# Mutations in a minibinder against N-(5'-phosphoribosyl)anthranilate isomerase

The target is N-(5'-phosphoribosyl)anthranilate isomerase from Chloroflexota.

Target sequence: MTKFKICGLTDLHNAKTVRSANADFMGFVFVPGSKRKLDKNSAKQLIDSYRQSTGSGGPALVGLFADQPLDFVNEMITLCGLEYVQLCGSESPEYWGKINSKVIKSISTDSSTSNVQNQSNLFNETQKIVDSNAIPLYDKFERGQLGGTGKSFDWACINGFSDSVDFILAGGLNPENVGNAIKQVRPWCVDVSTGVETAGIKDPYKILKFSEEIQVL

Starting binder sequence: MTPEQKKRLKELEEAYAEATSKAEFFKKREEEEKKEGKDTEKSKRLVKLMRLLADIVTEQMKELEEEVKK

However plausible they seem, all structures and binding effects described here are computed predictions, not measurements.

## Glutamine in place of Leu49

With glutamine in place of Leu49, in the binder's second helix, the candidate ranks far lower than the starting sequence. The leucine rests against target Phe123, Thr126, Gln127 and Phe161, whereas the glutamine hydrogen-bonds to target Ser211 and Gln215 in a shifted pose. A polar amide probably suits the original aromatic patch poorly.

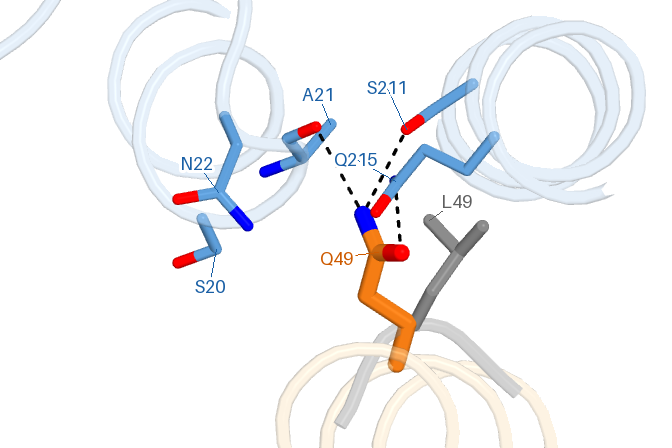
Glutamine (orange) in place of Leu49 (gray), with the earlier binder overlaid on the new pose and target residues including Ser211 and Gln215 in blue. The close-ups each come from a single predicted structure, whose polar contacts are dashed; some don't hold up in repeat predictions, and the text doesn't count them.

## Glutamine in place of Lys70

Glutamine at the binder's last position ranks higher, and this candidate becomes the parent sequence. Neither residue holds a steady contact with the target. Elsewhere, binder Glu11 now meets target Val116 and binder Leu49 reaches target Val165, but how the mutation would cause this is unclear.

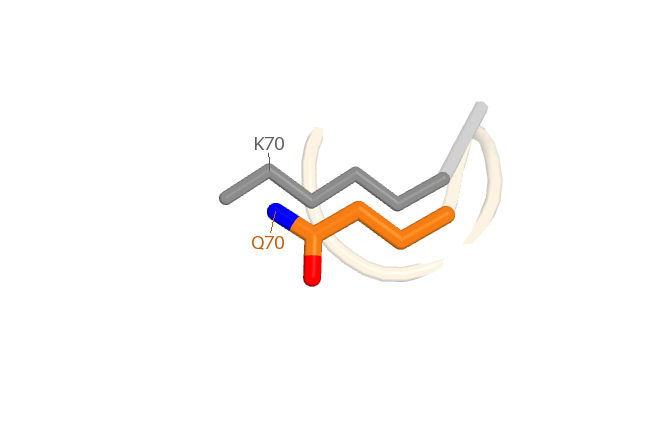
Glutamine in place of Lys70, with no target residue near enough to draw.

## Tyrosine in place of Met50, methionine in place of Leu52, phenylalanine in place of Leu53

This triple mutant is expected to be a much weaker binder. In the parent sequence, these second-helix residues cover target Gln119, Phe123, Gln127, Gly160 and Phe161. The candidate cannot be placed reliably on the target. The new rings may crowd a closely fitted surface, though no single mutation can be blamed.

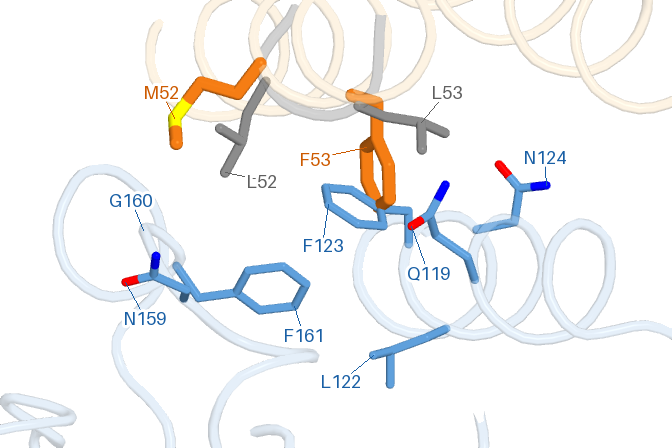
Phenylalanine in place of Leu53 and methionine in place of Leu52, overlaid on the earlier pose near target Gln119, Phe123 and Phe161.

## Lysine in place of Leu12, methionine in place of Arg45, phenylalanine in place of Leu52

Together these mutations rank far lower. Binder Lys12 only grazes target Val116, where the leucine sits snugly, and binder Met45 lacks the arginine's salt bridge to target Asp166. Binder Phe52 keeps the leucine's partners and adds target Cys157. Lost nonpolar contact at position 12 or excess bulk at 52 could contribute.

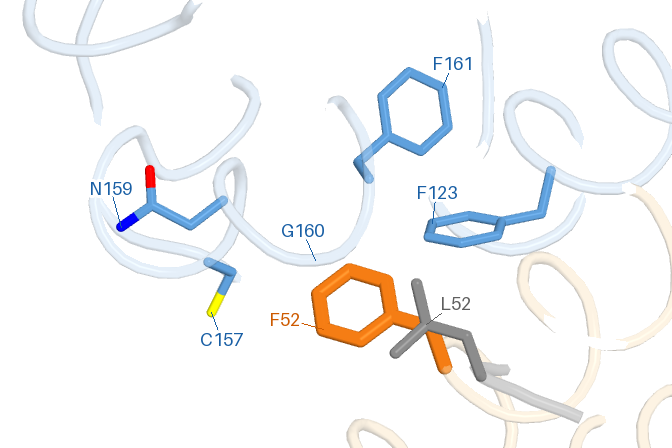
Phenylalanine in place of Leu52, near target Phe123, Cys157, Gly160 and Phe161.

## Valine in place of Glu11, histidine in place of Arg29, threonine in place of Gln60

A much weaker binder is expected from this combination. In the parent sequence, Glu11 and Gln60 hydrogen-bond to target Ser114 and Gln119, respectively, and Arg29 forms a salt bridge with target Asp131. The candidate adopts another pose, in which none of the replacements makes a lasting contact. The longer polar side chains may collectively help to orient the helices.

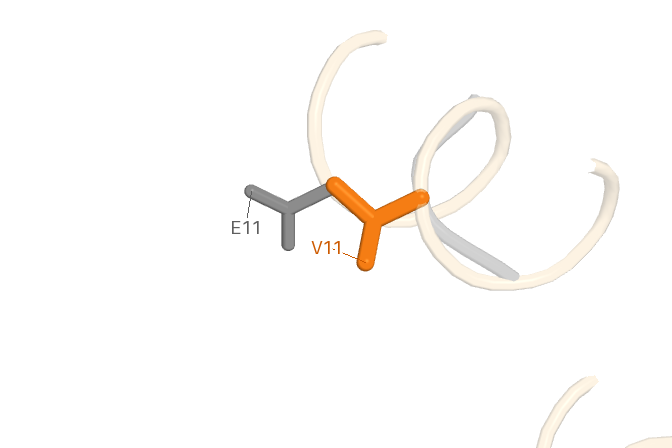
Valine in place of Glu11, with the earlier binder overlaid on the new pose and no target residue within drawing range.

## Leucine in place of Ala15

Leucine at this first-helix position ranks higher and is carried into the parent sequence. The alanine only brushes target Val116 and Ser120, while the leucine settles against Ser120, plausibly filling a gap. Binder Met50 also gains contact with target Phe123, although binder Leu49 loses target Val165.

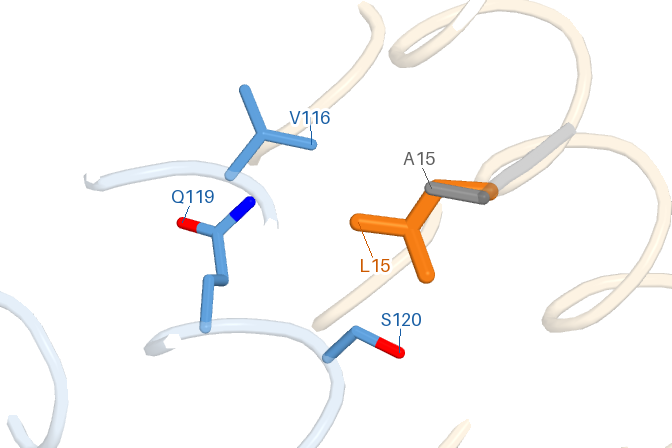
Leucine in place of Ala15, beside target Val116, Gln119 and Ser120.

## Arginine in place of Leu46

The candidate with arginine at position 46 ranks far lower. The parent's leucine, in the second helix, lies against target Gln127, Val130 and Asp131, and with arginine no dependable pose emerges. Despite the nearby aspartate, this site appears to need compact nonpolar contact more than a positive charge.

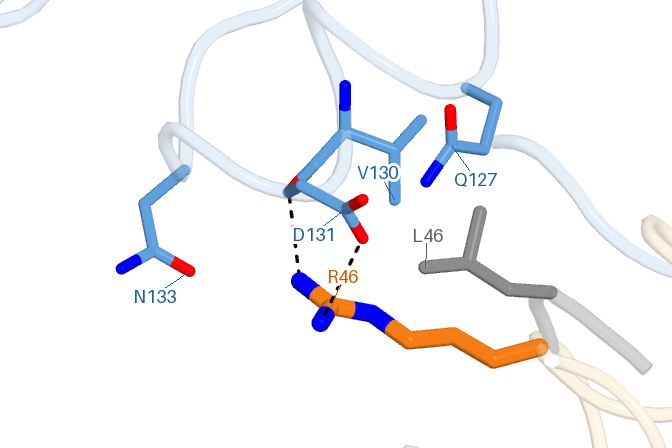
Arginine in place of Leu46, with target Gln127, Val130, Asp131 and Asn133.

## Tyrosine in place of Leu53

Tyrosine at position 53 leaves the ranking about the same and is not kept. It retains the leucine's contacts with target Gln119 and Phe123 and adds Ser120. Binder Leu12 and Leu15, however, lose their hold on target Val116 and Ser120, so gains and losses may cancel.

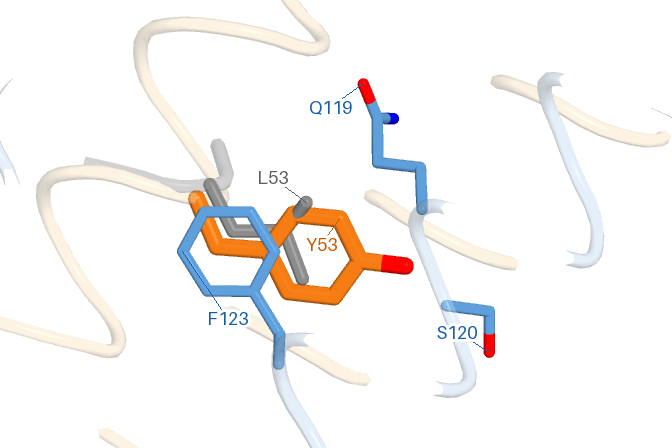
Tyrosine in place of Leu53, beside target Gln119, Ser120 and Phe123.

## Tyrosine in place of Phe25

With tyrosine at position 25, the candidate ranks about level with the parent sequence, which is retained. Neither ring at this first-helix position steadily engages the target, so the added hydroxyl probably has little to gain or disturb.

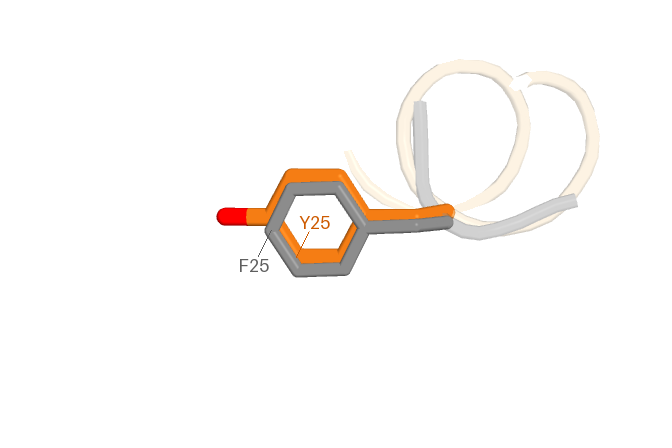
Tyrosine in place of Phe25, with no target residue close enough to show.

## Arginine in place of Lys44, threonine in place of Ile56, glycine in place of Gln60

These second-helix mutations are expected to give a weaker binder. Binder Thr56 only skims target Phe123, which the isoleucine fits against, and binder Gly60 loses the hydrogen bond to target Gln119. Position 44 has no stable partner in either form. Both losses may matter, as may glycine's tendency to destabilize helices.

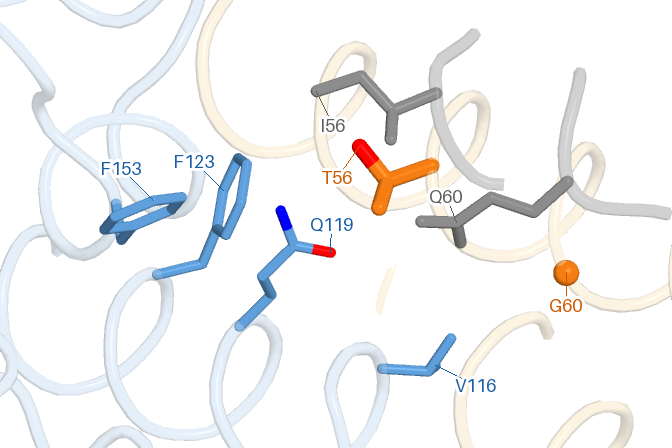
Threonine in place of Ile56 and glycine in place of Gln60, with target Val116, Gln119, Phe123 and Phe153.

## Asparagine in place of Arg29, tryptophan in place of Leu46, histidine in place of Ile56

The candidate carrying all three ranks far lower. Binder Trp46 hydrogen-bonds to target Asp131 but leaves Val130, and binder His56 adds a hydrogen bond to the backbone of target Asn159. Meanwhile, binder positions 29 and 42 both lose their salt bridges to target Asp131. The new bonds apparently cannot offset the disruption around that aspartate.

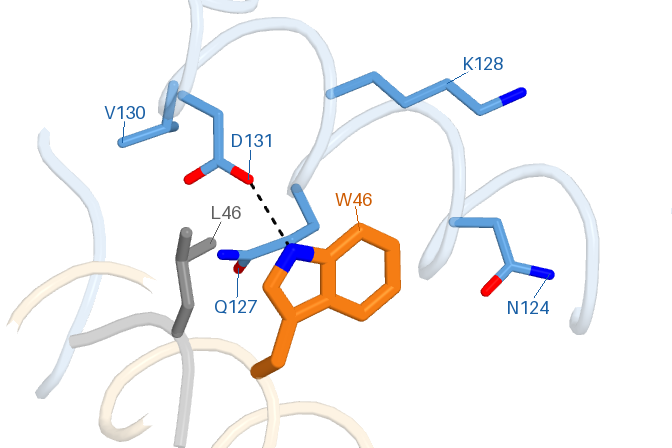
Tryptophan in place of Leu46, near target Asn124, Gln127, Val130 and Asp131.

## Lysine in place of Arg45

Lysine at position 45 makes little difference to the ranking, and the parent sequence keeps arginine. The lysine still lies against target Ser164 but forms no salt bridge with target Asp166. That bridge therefore seems dispensable, at least while the positive charge remains.

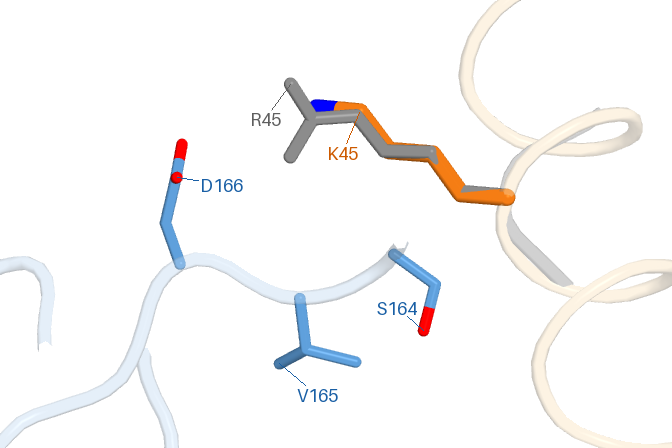
Lysine in place of Arg45, beside target Ser164, Val165 and Asp166.

## Alanine in place of Leu15, threonine in place of Val57, lysine in place of Glu59

This candidate is expected to be a stronger binder and becomes the parent sequence. Binder Ala15 returns to glancing contact with target Val116 and Ser120. Binder Thr57, like the valine, hardly reaches target Gln119, and position 59 has no steady partner with either charge. Binder Leu49 regains target Val165. These contacts do not readily explain the gain, but leucine at 15 is evidently not essential alongside the other two mutations.

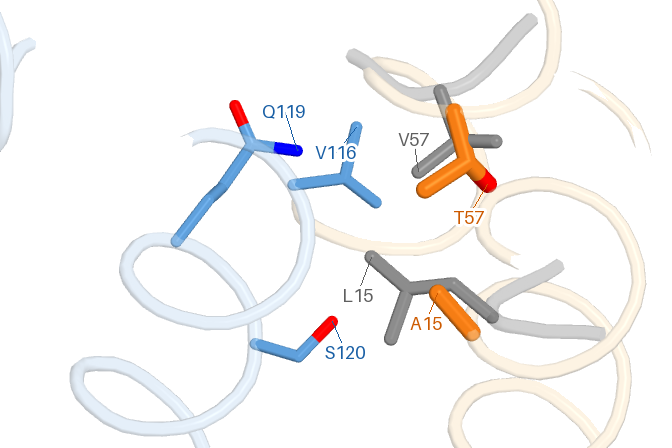
Alanine in place of Leu15 and threonine in place of Val57, with target Val116, Gln119 and Ser120.

## Glutamine in place of Lys42, lysine in place of Arg45, asparagine in place of Leu46

This set ranks far lower than the new parent sequence. The parent's Lys42 touches target Val130, pairs with the charge of Asp131, and hydrogen-bonds to that residue's backbone and to Asn133. The candidate sits differently, with its Asn46 against target Val216. Since lysine at 45 is tolerated alone, changing binder Lys42, Leu46 or both is the likelier cause.

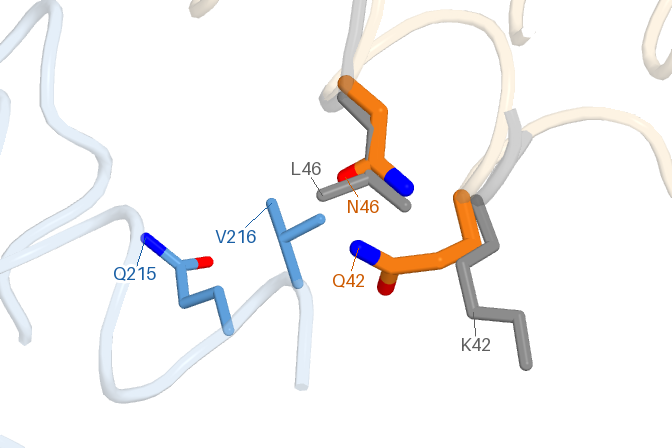
Glutamine in place of Lys42 and asparagine in place of Leu46, with the earlier binder overlaid on the new pose near target Gln215 and Val216.

## Arginine in place of Lys42, lysine in place of Arg45, isoleucine in place of Leu52

A weaker binder is expected from these three conservative mutations. Binder Arg42 keeps the backbone hydrogen bond to target Asp131 but loses the salt bridge and the contacts with target Val130 and Asn133. Binder Ile52 and Leu49 both lose target Phe123. Side-chain shape thus seems to matter even when charge and hydrophobicity are preserved, although the individual effects are unresolved.

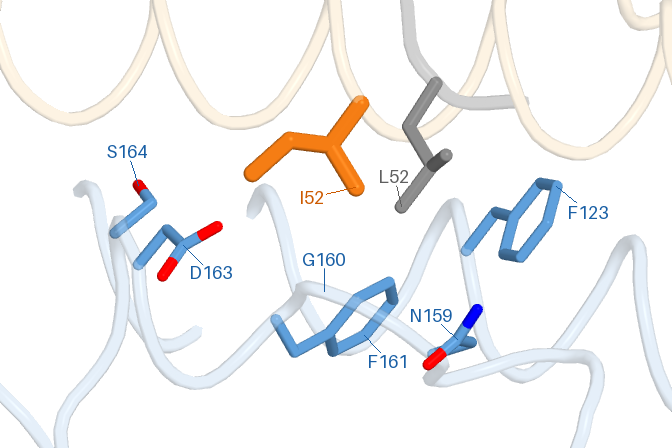
Isoleucine in place of Leu52, near target Phe123, Gly160 and Phe161.

## Methionine in place of Glu18

With methionine at position 18, the ranking is essentially unchanged, and the parent sequence stands. The glutamate's hydrogen bond to target Asn124 disappears, as do those from binder Lys22 to target Asn124 and Gln127. These first-helix bonds may contribute little, perhaps because water competes for them.

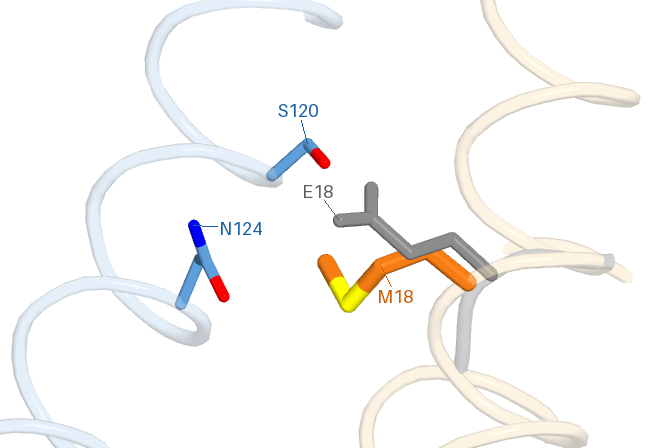
Methionine in place of Glu18, beside target Ser120 and Asn124.

## Threonine in place of Val47

Threonine at position 47 ranks on a par with the parent sequence and is not adopted. Neither of these similarly shaped residues consistently touches the target, and a new contact between binder Lys48 and target Asp163 brings no evident benefit.

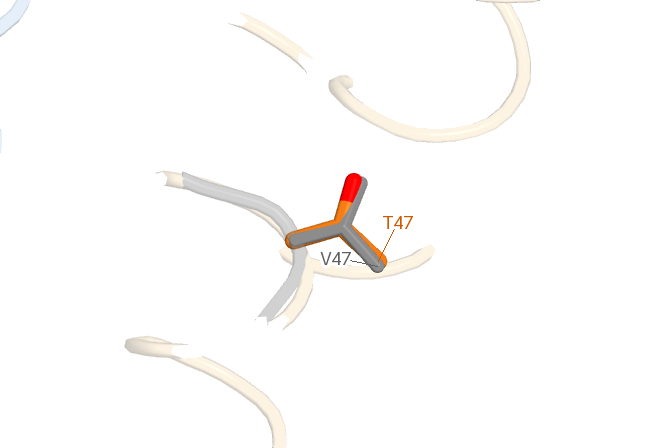
Threonine in place of Val47, with no target residue near enough to draw.

## The final design and what the predictions favor

The best sequence overall is: MTPEQKKRLKELEEAYAEATSKAEFFKKREEEEKKEGKDTEKSKRLVKLMRLLADITTKQMKELEEEVKQ

It carries threonine in place of Val57, lysine in place of Glu59 and glutamine in place of Lys70. It ranks far higher than the start, and its interface is predicted with confidence. None of these residues makes substantial target contact, so their benefit may be indirect.

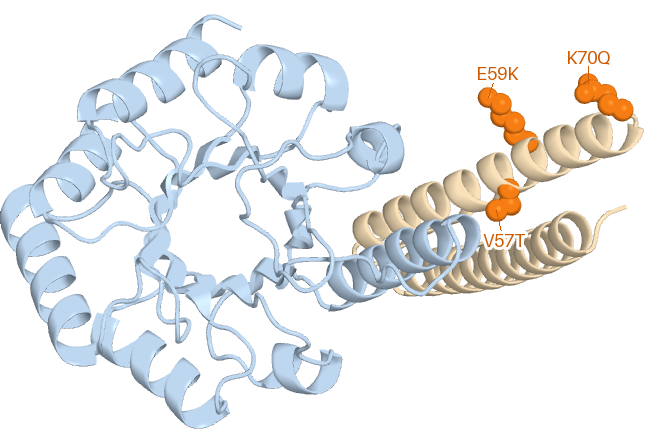
The final complex, with the target pale blue, the binder pale orange and side chains that differ from the start as orange spheres.

The predictions favor a helix with a closely fitted aliphatic face. Binder Leu49, Leu52, Leu53 and Ile56 gather around target Phe123, with the first two also reaching Phe161, while binder Leu46 covers target Gln127 and Val130. Flanking this face, the favored designs keep the positively charged Lys42 and Arg29 at target Asp131, Glu11 and the nonpolar Leu12 at target Ser114 and Val116, and the Gln60 amide at target Gln119. The evidence for these flanking residues, and for binder positions 52 and 56, comes only from combined mutations.

The binder tolerates methionine at 18, tyrosine at 25 or 53, lysine at 45 and threonine at 47. The predictions most clearly disfavor polar or charged replacements for binder Leu46 and Leu49, along with combinations that add bulk to the aliphatic face or strip target Asp131 of its positive partners.